The target is acyl carrier protein from Enterobacterales.

Target sequence: MAIDENEILAYITENYSDRKKPASKDWTFREHFYFVPEELEEMLLDLFTRYHIKYDNFNIDDYFMPEFAWWQFKLRKEWRDRKFKPLTVDMIIESARAGRWLYD

Starting nanobody, numbered sequentially along its chain: QVQLQESGGGLVQAGGSLRLSCTTSGFTFSFGVLSWFRQAPGEEREFVGAIRPFSGSTDYADSVKGRFTISRDNAKNTFYLQMNSLKTEDTAVYYCAKSRRRDLVRSAEDYDYWGQGTQVTVSS

Co-folded model of the target and the binder:
């Protein structure tokens, strides 16, 4: 399947970029797309399904701290010292070329 | 091929603690809504709590808030119910369930896939 990097960037620009700022493969989801967790979940699912990326191995915990209820302080403490990887548009593009999520 | 399997049930004294696990397969664990329900003999299934594995956000029935905690390990495709300060009224068969919906939902009718259940018995 031929993947057009520019089509993916244009799709992201039109549908997810604040004020339609042209998206770049260097953009990270933390800096450019993070709104609320439900919107991030929907965006990732849209991209994975639209570009036929098998995502069974995708784990959001590599990239973002989970939400916790106020009384779950023990769980929140366990997560505070973890380091998170950047999640980038380029990772989506490369995974689309492969037909599966590449970064586990 | 969606499968859910509970484990960790048993007999425990009131005031005690127990941890249930639900191991899953056949779907992408990180997306959607997973829940715990329970059923006492002669009763309908009762919502206990739910989690969005993606965000980790949780919702609980009022009767268990502060005593029960749902957590998950996305790498193991497993989520948990930690039950503390157990009461005799917590005695039930506990089920894990998966919804195809993305909303947090409390009705058993909104859940499509169910485990076989694990018995929790709280003695006085």
């Amino acid at each position: 399947m031929a993947i057009d990097e520019n089509e993916i960037l244009a799709y992201i620009t039109e549908n997810y970029s604040d004020r339609k700022k042209p998206a770049s493969k260097d953009w990270t989801f933390r800096e450019h797309f993070y709104f609320v967790p439900e919107e991030l979940e929907e965006m990732l699912l849209d991209l994975f399904t639209r570009y036929h990326i098998k995502y069974d191995n995708f784990n959001i915990d590599d990239y973002f701290m989970p939400e916790f209820a106020w009384w779950q302080f023990k769980l929140r403490k366990e997560w505070r010292d973890r380091k998170f990887k950047p999640l980038t548009v380029d990772m989506i593009i490369e995974s689309a070329r492969a037909g599966r999520w590449l970064y586990d | 091929q969606v499968q859910l399997q509970e484990s960790g049930g048993g007999l425990v004294q009131a005031g005690g603690s127990l941890r249930l696990s639900c191991t899953t397969s056949g779907f992408t664990f990180s997306f959607g809504v997973l829940s715990w329900f329970r059923q006492a003999p002669g009763e309908e299934r009762e919502f206990v709590g739910a989690i969005r594995p993606f965000s980790g956000s949780t919702d609980y029935a009022d009767s268990v808030k502060g005593r029960f905690t749902i957590s998950r390990d996305n790498a193991k495709n497993t989520f948990y119910l930690q039950m503390n300060s157990l009461k005799t009224e917590d005695t039930a068969v506990y089920y894990c369930a998966k919804s195809r919906r993305r909303d947090l939902v409390r009705s058993a009718e909104d859940y499509d896939y169910w485990g076989q259940g694990t018995q929790v018995t709280v003695s006085s």

Every structure and outcome here comes from computed predictions, not from measurement.

## Phe31 to Tyr

The binder's Phe31, in CDR1, rests against the target's Glu41, Leu45, Phe48, Tyr55 and Phe58. What does Phe31 to Tyr do to binding?

It greatly weakens predicted binding, and the mutant has no reliable pose. Tyrosine adds only a hydroxyl, which may be too bulky or too polar for this largely hydrophobic pocket. The starting nanobody remains the working design.

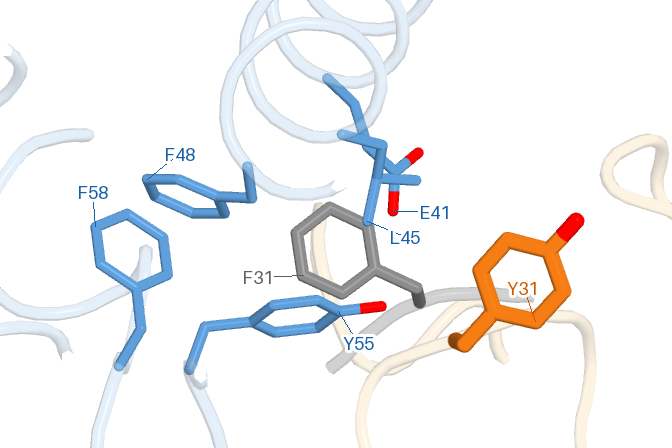
Phe31 to Tyr, with the old side chain gray, the new one orange, and target residues including Leu45, Phe48 and Tyr55 blue. Each close-up shows one of several predicted models, with close polar atoms joined by dashes; the description keeps to bonds found in a majority of the models.

## Gly32 to Ala, Phe54 to Tyr

The backbone of the binder's Gly32 hydrogen-bonds to target Glu41, while Phe54, in CDR2, lies against target Leu40, Glu41, Leu44 and Ile60. How do Gly32 to Ala and Phe54 to Tyr alter the interaction?

The modelled interaction is sharply diminished. No dependable pose emerges, and we cannot tell which substitution is responsible.

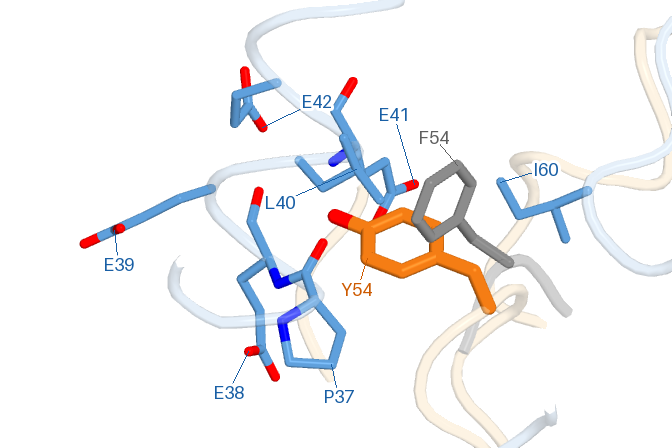
Phe54 to Tyr, overlaid on the earlier pose, near target Leu40, Glu41 and Ile60.

## Phe31 to Met, Gly56 to Asn

Binder Phe31 sits in its hydrophobic pocket, whereas Gly56, in CDR2, only grazes target Pro66 and Glu67. How do Phe31 to Met and Gly56 to Asn change affinity?

Predicted affinity falls steeply, leaving the binder's placement uncertain. Methionine lacks the flat ring and asparagine restricts the backbone more than glycine, so either could be the cause.

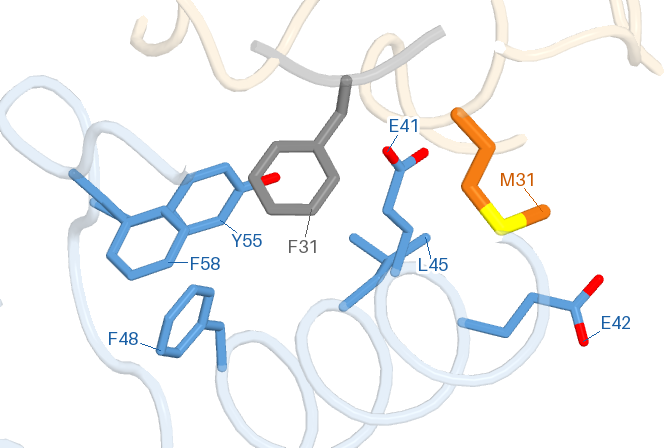
Phe31 to Met among target Leu45, Phe48, Tyr55 and Phe58.

## Ser30 to Leu

In CDR1, Ser30 hydrogen-bonds to the backbone of target Phe58. What does Ser30 to Leu do to binding?

It strengthens predicted binding, and this mutant becomes the working design. Leu30 nestles against target Phe58 and Ile60. Elsewhere, binder Thr28 loses its hydrogen bond to target Asp56, and binder Ser55 and Thr69 lose contact with target Pro37 and Gln72, respectively. Burying hydrophobic surface plausibly outweighs these losses, since exposed polar groups can bond to water instead.

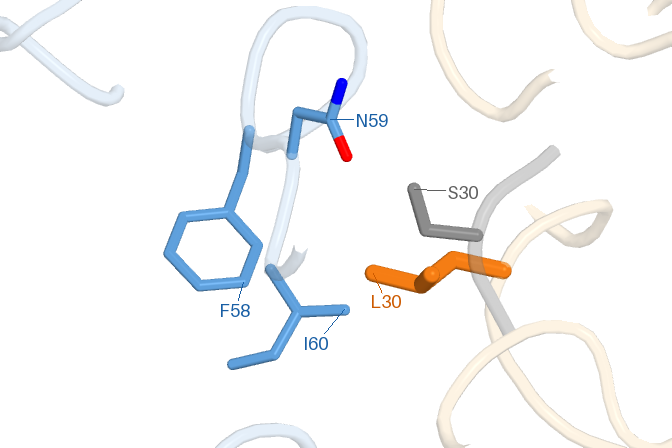
Ser30 to Leu beside target Phe58, Asn59 and Ile60.

## Phe31 to Tyr, Gly56 to Arg

Binder Phe31 now touches target Glu41, Leu45, Phe48 and Tyr55, and Gly56 brushes target Glu67. How do Phe31 to Tyr and Gly56 to Arg alter the interaction?

The computed interaction is much diminished, with no trustworthy pose. Arginine could in principle pair with the glutamate, but it does not rescue a tyrosine that is costly by itself.

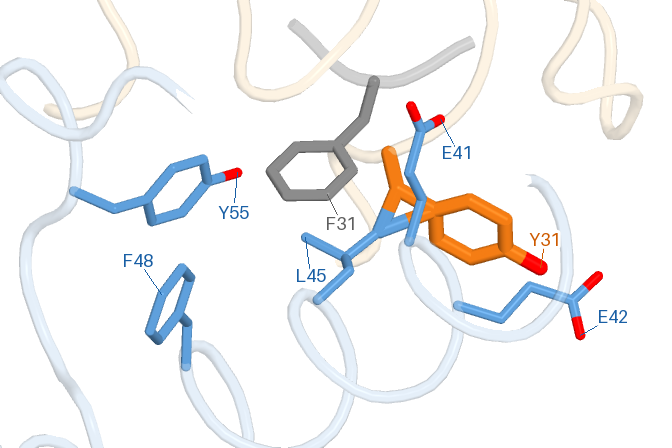
Phe31 to Tyr with target Glu41, Leu45, Phe48 and Tyr55.

## Gly56 to Leu

The binder's Gly56 has no side chain and scarcely reaches target Glu67. How does Gly56 to Leu alone change affinity?

Expected affinity drops a long way, and the complex cannot be modelled with confidence. So faint a contact hardly explains the loss. Perhaps CDR2 needs a backbone shape that glycine adopts most easily.

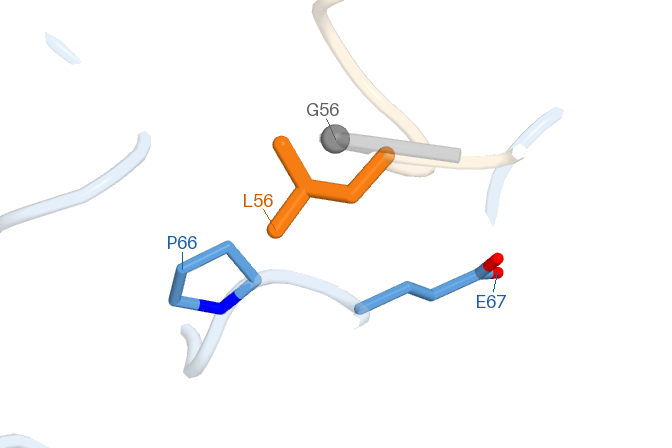
Gly56 to Leu, superimposed on the earlier pose, beside target Pro66 and Glu67.

## Phe27 to Arg, Gly32 to Val, Arg52 to Asn

In CDR1, Phe27 has no lasting target contact, and Gly32 bonds through its backbone to target Glu41. In CDR2, Arg52 leans on target Glu38 and forms a salt bridge with Glu41. What do Phe27 to Arg, Gly32 to Val and Arg52 to Asn do to binding?

They severely weaken predicted binding, and no clear pose remains. Asparagine cannot keep the salt bridge, but either CDR1 substitution might also distort its loop.

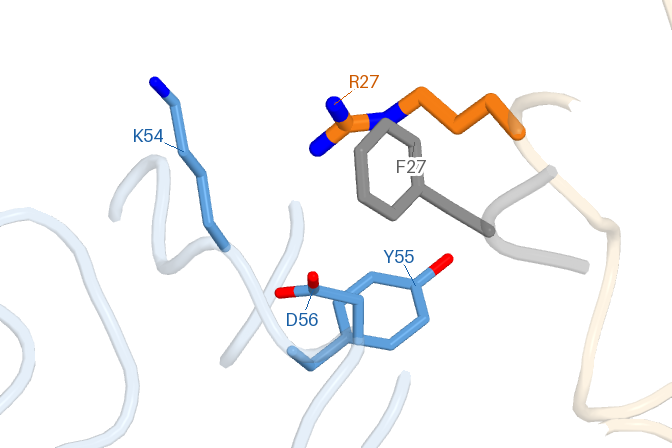
Phe27 to Arg, placed on the earlier pose, near target Lys54, Tyr55 and Asp56.

## Phe54 to Tyr

Binder Phe54 meets a helical surface formed by target Leu40, Glu41, Leu44 and Ile60. How does Phe54 to Tyr, by itself, alter the interaction?

The predicted interaction is greatly diminished, with no settled pose. The hydroxyl is therefore costly even with binder Gly32 intact, possibly because it crowds this surface or sheds water without finding a partner.

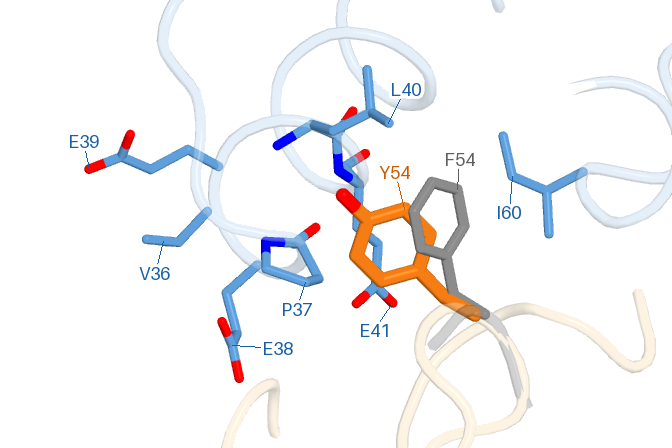
Phe54 to Tyr, overlaid on the earlier pose, with target Pro37, Leu40, Glu41 and Ile60.

## Gly56 to Asp

Return to binder Gly56, at the edge of target Glu67. How does Gly56 to Asp change affinity?

Computed affinity is far lower, and the pose is unreliable. Repulsion from the glutamate may contribute, but uncharged leucine also fares badly, so the loss of glycine is the simpler inference.

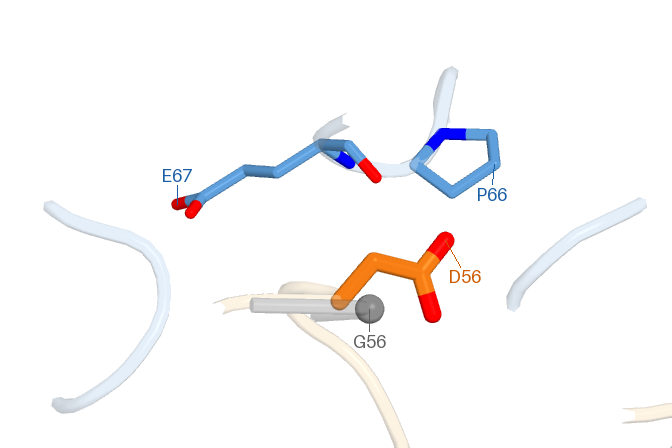
Gly56 to Asp, set on the earlier pose, near target Pro66 and Glu67.

## Arg52 to Lys, Arg101 to Gly, Asp103 to Lys

Binder Arg52 touches target Glu38 and pairs with Glu41, while Arg101 and Asp103, in CDR3, make no consistent target contact. What do Arg52 to Lys, Arg101 to Gly and Asp103 to Lys do to binding?

They strengthen modelled binding, and all three enter the working design. Lys52 keeps the salt bridge but leaves target Glu38, and neither new CDR3 residue engages the target. Binder Thr69 regains target Gln72, while binder Gly32 loses its bond to Glu41. These contacts do not readily explain the gain, and no single substitution can claim it.

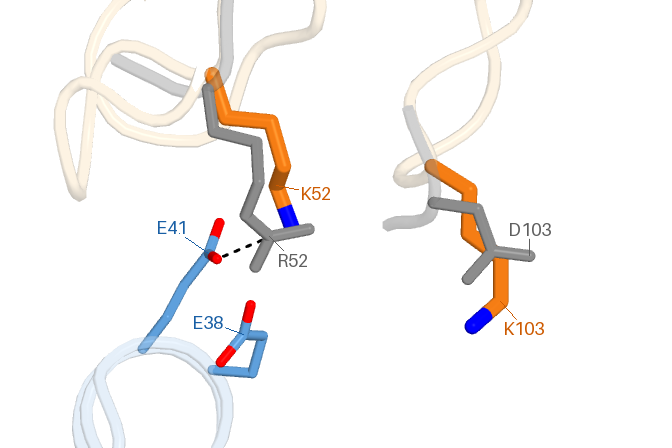
Arg52 to Lys and Asp103 to Lys, with target Glu38 and Glu41.

## Thr28 to Leu, Phe31 to Tyr

In CDR1, Thr28 rests on target Tyr55, which also lines the pocket holding binder Phe31. How do Thr28 to Leu and Phe31 to Tyr alter the interaction?

The predicted interaction is heavily diminished, without a credible pose. Tyrosine at position 31 could account for that alone, so we learn little about the leucine.

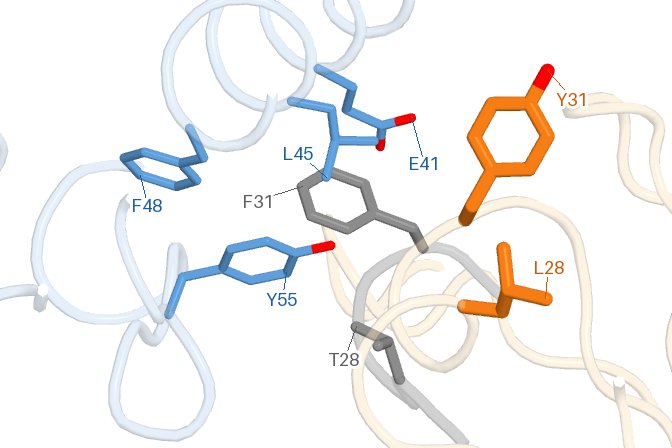
Thr28 to Leu and Phe31 to Tyr, near target Leu45, Phe48 and Tyr55.

## Phe54 to Leu

The ring of binder Phe54 still covers target Leu40, Glu41, Leu44 and Ile60. How does Phe54 to Leu change affinity?

It lowers predicted affinity sharply, and the binder finds no definite position. Being hydrophobic is apparently not enough. With tyrosine also disfavored, this surface seems to want the shape of a plain phenyl ring.

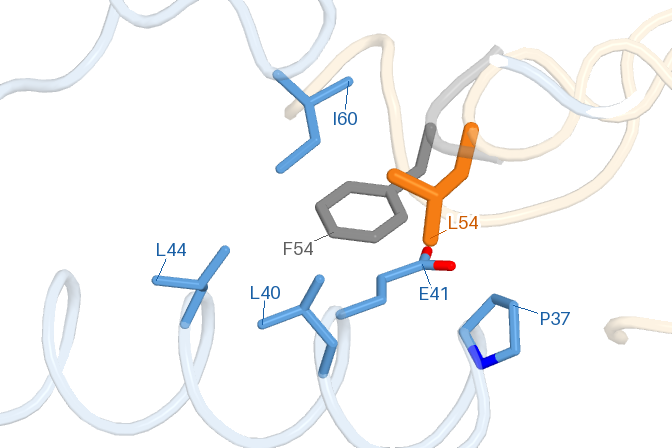
Phe54 to Leu among target Leu40, Glu41, Leu44 and Ile60.

## Thr28 to Asn, Ser55 to Leu

Binder Thr28 touches target Tyr55. In CDR2, Ser55 contacts target Pro37 and Glu67, sharing a backbone-to-backbone hydrogen bond with the latter. What do Thr28 to Asn and Ser55 to Leu do to binding?

They strengthen predicted binding, and both join the working design. Asn28 stays against target Tyr55 and adds a hydrogen bond to it. Leu55 keeps the backbone bond and spans target Pro37 and Ile60. Binder Leu30 lets go of Ile60, and binder Phe31 gains target Leu44. Both the new bond and the hydrophobic packing may help, but this mutant cannot separate them.

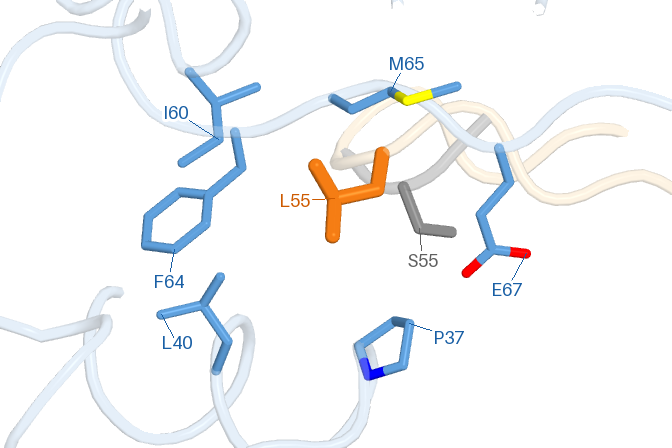
Ser55 to Leu with target Pro37, Ile60 and Glu67.

## Asn28 to Phe

Binder Asn28 both touches and hydrogen-bonds to target Tyr55. How does Asn28 to Phe alter the interaction?

The modelled interaction is greatly diminished. Phe28 still lies against the tyrosine but cannot hydrogen-bond to it. Binder Thr69 also loses a hydrogen bond to target Trp71, although Leu30 recovers target Ile60. Since threonine and asparagine are both accommodated, position 28 probably prefers something small and polar.

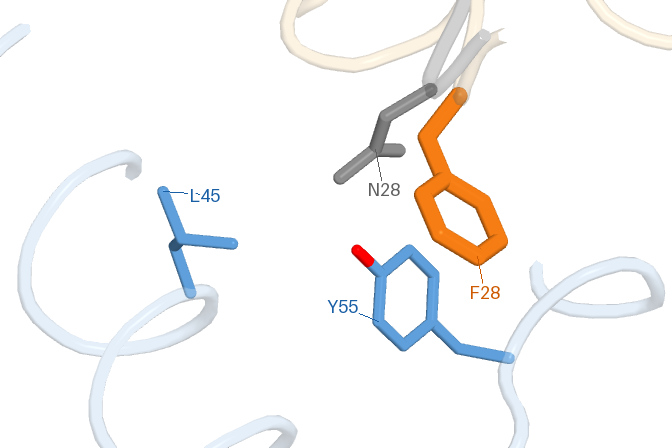
Asn28 to Phe beside target Leu45 and Tyr55.

## Leu30 to Ser, Leu55 to Ser

Binder Leu30 covers target Phe58, and binder Leu55 covers target Pro37 and Ile60. How do Leu30 to Ser and Leu55 to Ser, which restore the starting residues, change affinity?

They lower expected affinity. Ser30 touches target Ile60 and bonds to its backbone, while Ser55 contacts target Pro37 and Glu67 and keeps the backbone bond. Binder Asn28 trades its Tyr55 side-chain bond for bonds to the backbone of target Tyr55, Asp56 and Phe58, and framework Lys65 leaves target Trp71. The added hydrogen bonds apparently cannot replace the leucines' packing.

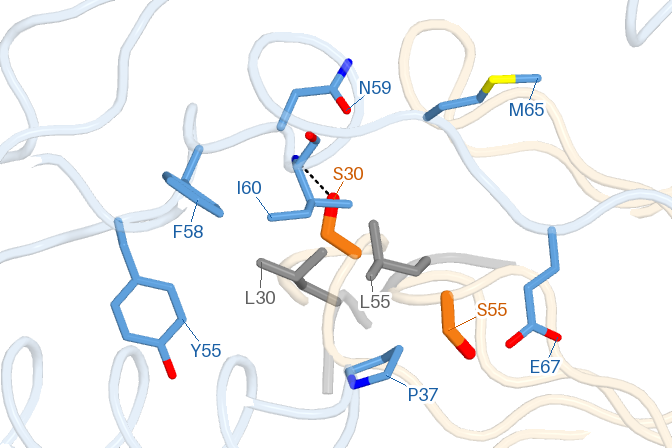
Leu30 to Ser and Leu55 to Ser, with target Pro37, Phe58, Ile60 and Glu67.

## Phe31 to His

Binder Phe31 is now surrounded by target Glu41, Leu44, Leu45, Phe48 and Tyr55. What does Phe31 to His do to binding?

Predicted binding is far weaker, with no convincing pose. Histidine is aromatic but smaller and more polar, so it probably matches these hydrophobic walls poorly.

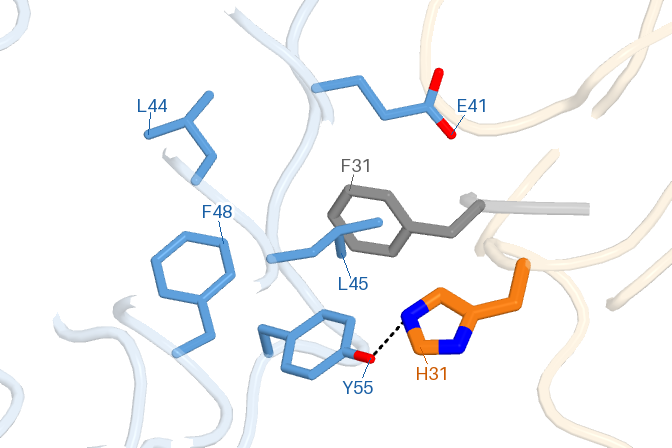
Phe31 to His among target Leu44, Leu45, Phe48 and Tyr55.

## Lys52 to Arg, Gly56 to His, Arg102 to Asn

Binder Lys52 pairs with target Glu41, Gly56 skims target Glu67, and Arg102, in CDR3, lightly meets target Glu41, Glu42 and Leu45. How do Lys52 to Arg, Gly56 to His and Arg102 to Asn alter the interaction?

The computed interaction is much diminished, despite new contacts. Arg52 keeps the salt bridge and adds target Glu38, His56 rests on target Pro66 and Phe68, and framework Asn74 bonds to target Asp61. However, Asn102 disengages, binder Asn28 loses its bond to target Tyr55, and binder Phe31 and Lys65 lose target Leu44 and Trp71, respectively. The earlier mutants make replacing Gly56 a suspect, though it is not isolated here.

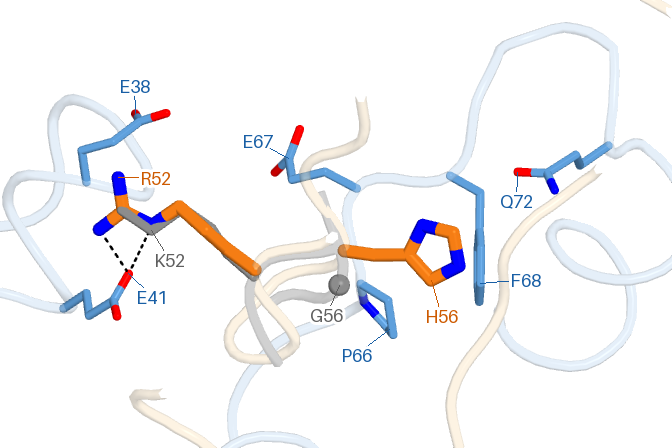
Gly56 to His and Lys52 to Arg, with target Glu38, Glu41, Pro66 and Phe68.

## Leu30 to Tyr, Phe31 to His

Binder Leu30 lies on target Phe58, next to the pocket that binder Phe31 fills. How do Leu30 to Tyr and Phe31 to His change affinity?

Modelled affinity falls steeply, and the pose is uncertain. The histidine alone causes a large loss, so we cannot judge the tyrosine.

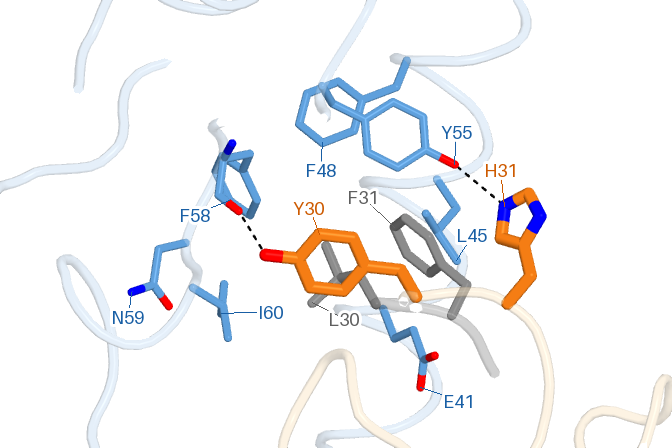
Leu30 to Tyr and Phe31 to His, near target Leu45, Phe48, Tyr55 and Phe58.

## Leu55 to Thr

Binder Leu55 reaches target Pro37 and Ile60, with its backbone bonded to target Glu67. What does Leu55 to Thr do to binding?

It weakens predicted binding. Thr55 retains Pro37 and the backbone bond but loses Ile60, which binder Leu30 picks up. Serine also misses Ile60 from this position, suggesting that leucine's longer hydrophobic reach matters.

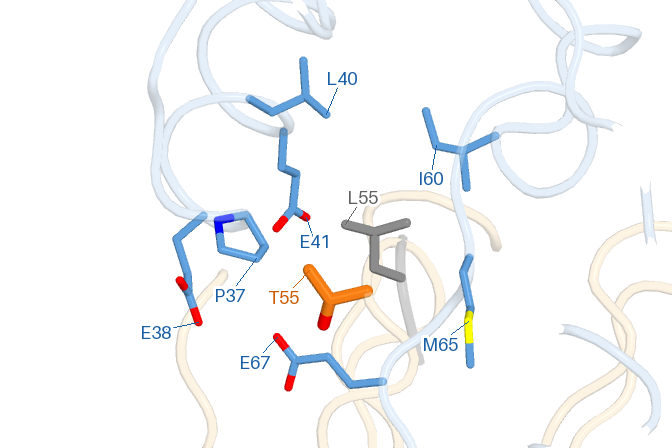
Leu55 to Thr beside target Pro37, Ile60 and Glu67.

## What the target wants

The best design carries Thr28 to Asn, Ser30 to Leu, Arg52 to Lys, Ser55 to Leu, Arg101 to Gly and Asp103 to Lys. It is predicted to bind far better than the starting nanobody, through a confidently modelled interface.

Final sequence: QVQLQESGGGLVQAGGSLRLSCTTSGFNFLFGVLSWFRQAPGEEREFVGAIKPFLGSTDYADSVKGRFTISRDNAKNTFYLQMNSLKTEDTAVYYCAKSRGRKLVRSAEDYDYWGQGTQVTVSS

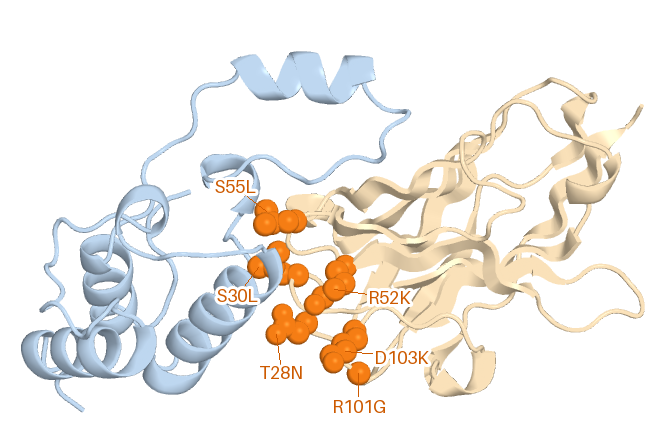
The final complex, with the target pale blue, the binder pale orange and the substituted side chains as orange spheres.

The predictions favor phenylalanine at two binder positions: 31, in the pocket around target Leu45, Phe48 and Tyr55, and 54, against target Leu40, Leu44 and Ile60. Beside each they favor a leucine, at 30 for target Phe58 and at 55 for target Pro37 and Ile60.

Around this hydrophobic core, they favor a small polar residue at binder position 28, facing target Tyr55, and glycine at 56. A positive side chain at 52 complements target Glu41, although lysine's advantage is seen only alongside other substitutions. The framework contributes too: Tyr60, Lys65 and Thr69 meet target Trp71, and Arg72 forms a salt bridge with target Asp61.

The predictions argue against tyrosine or histidine at binder position 31, tyrosine or leucine at 54, phenylalanine at 28, short polar replacements for the two leucines, and adding a side chain at 56.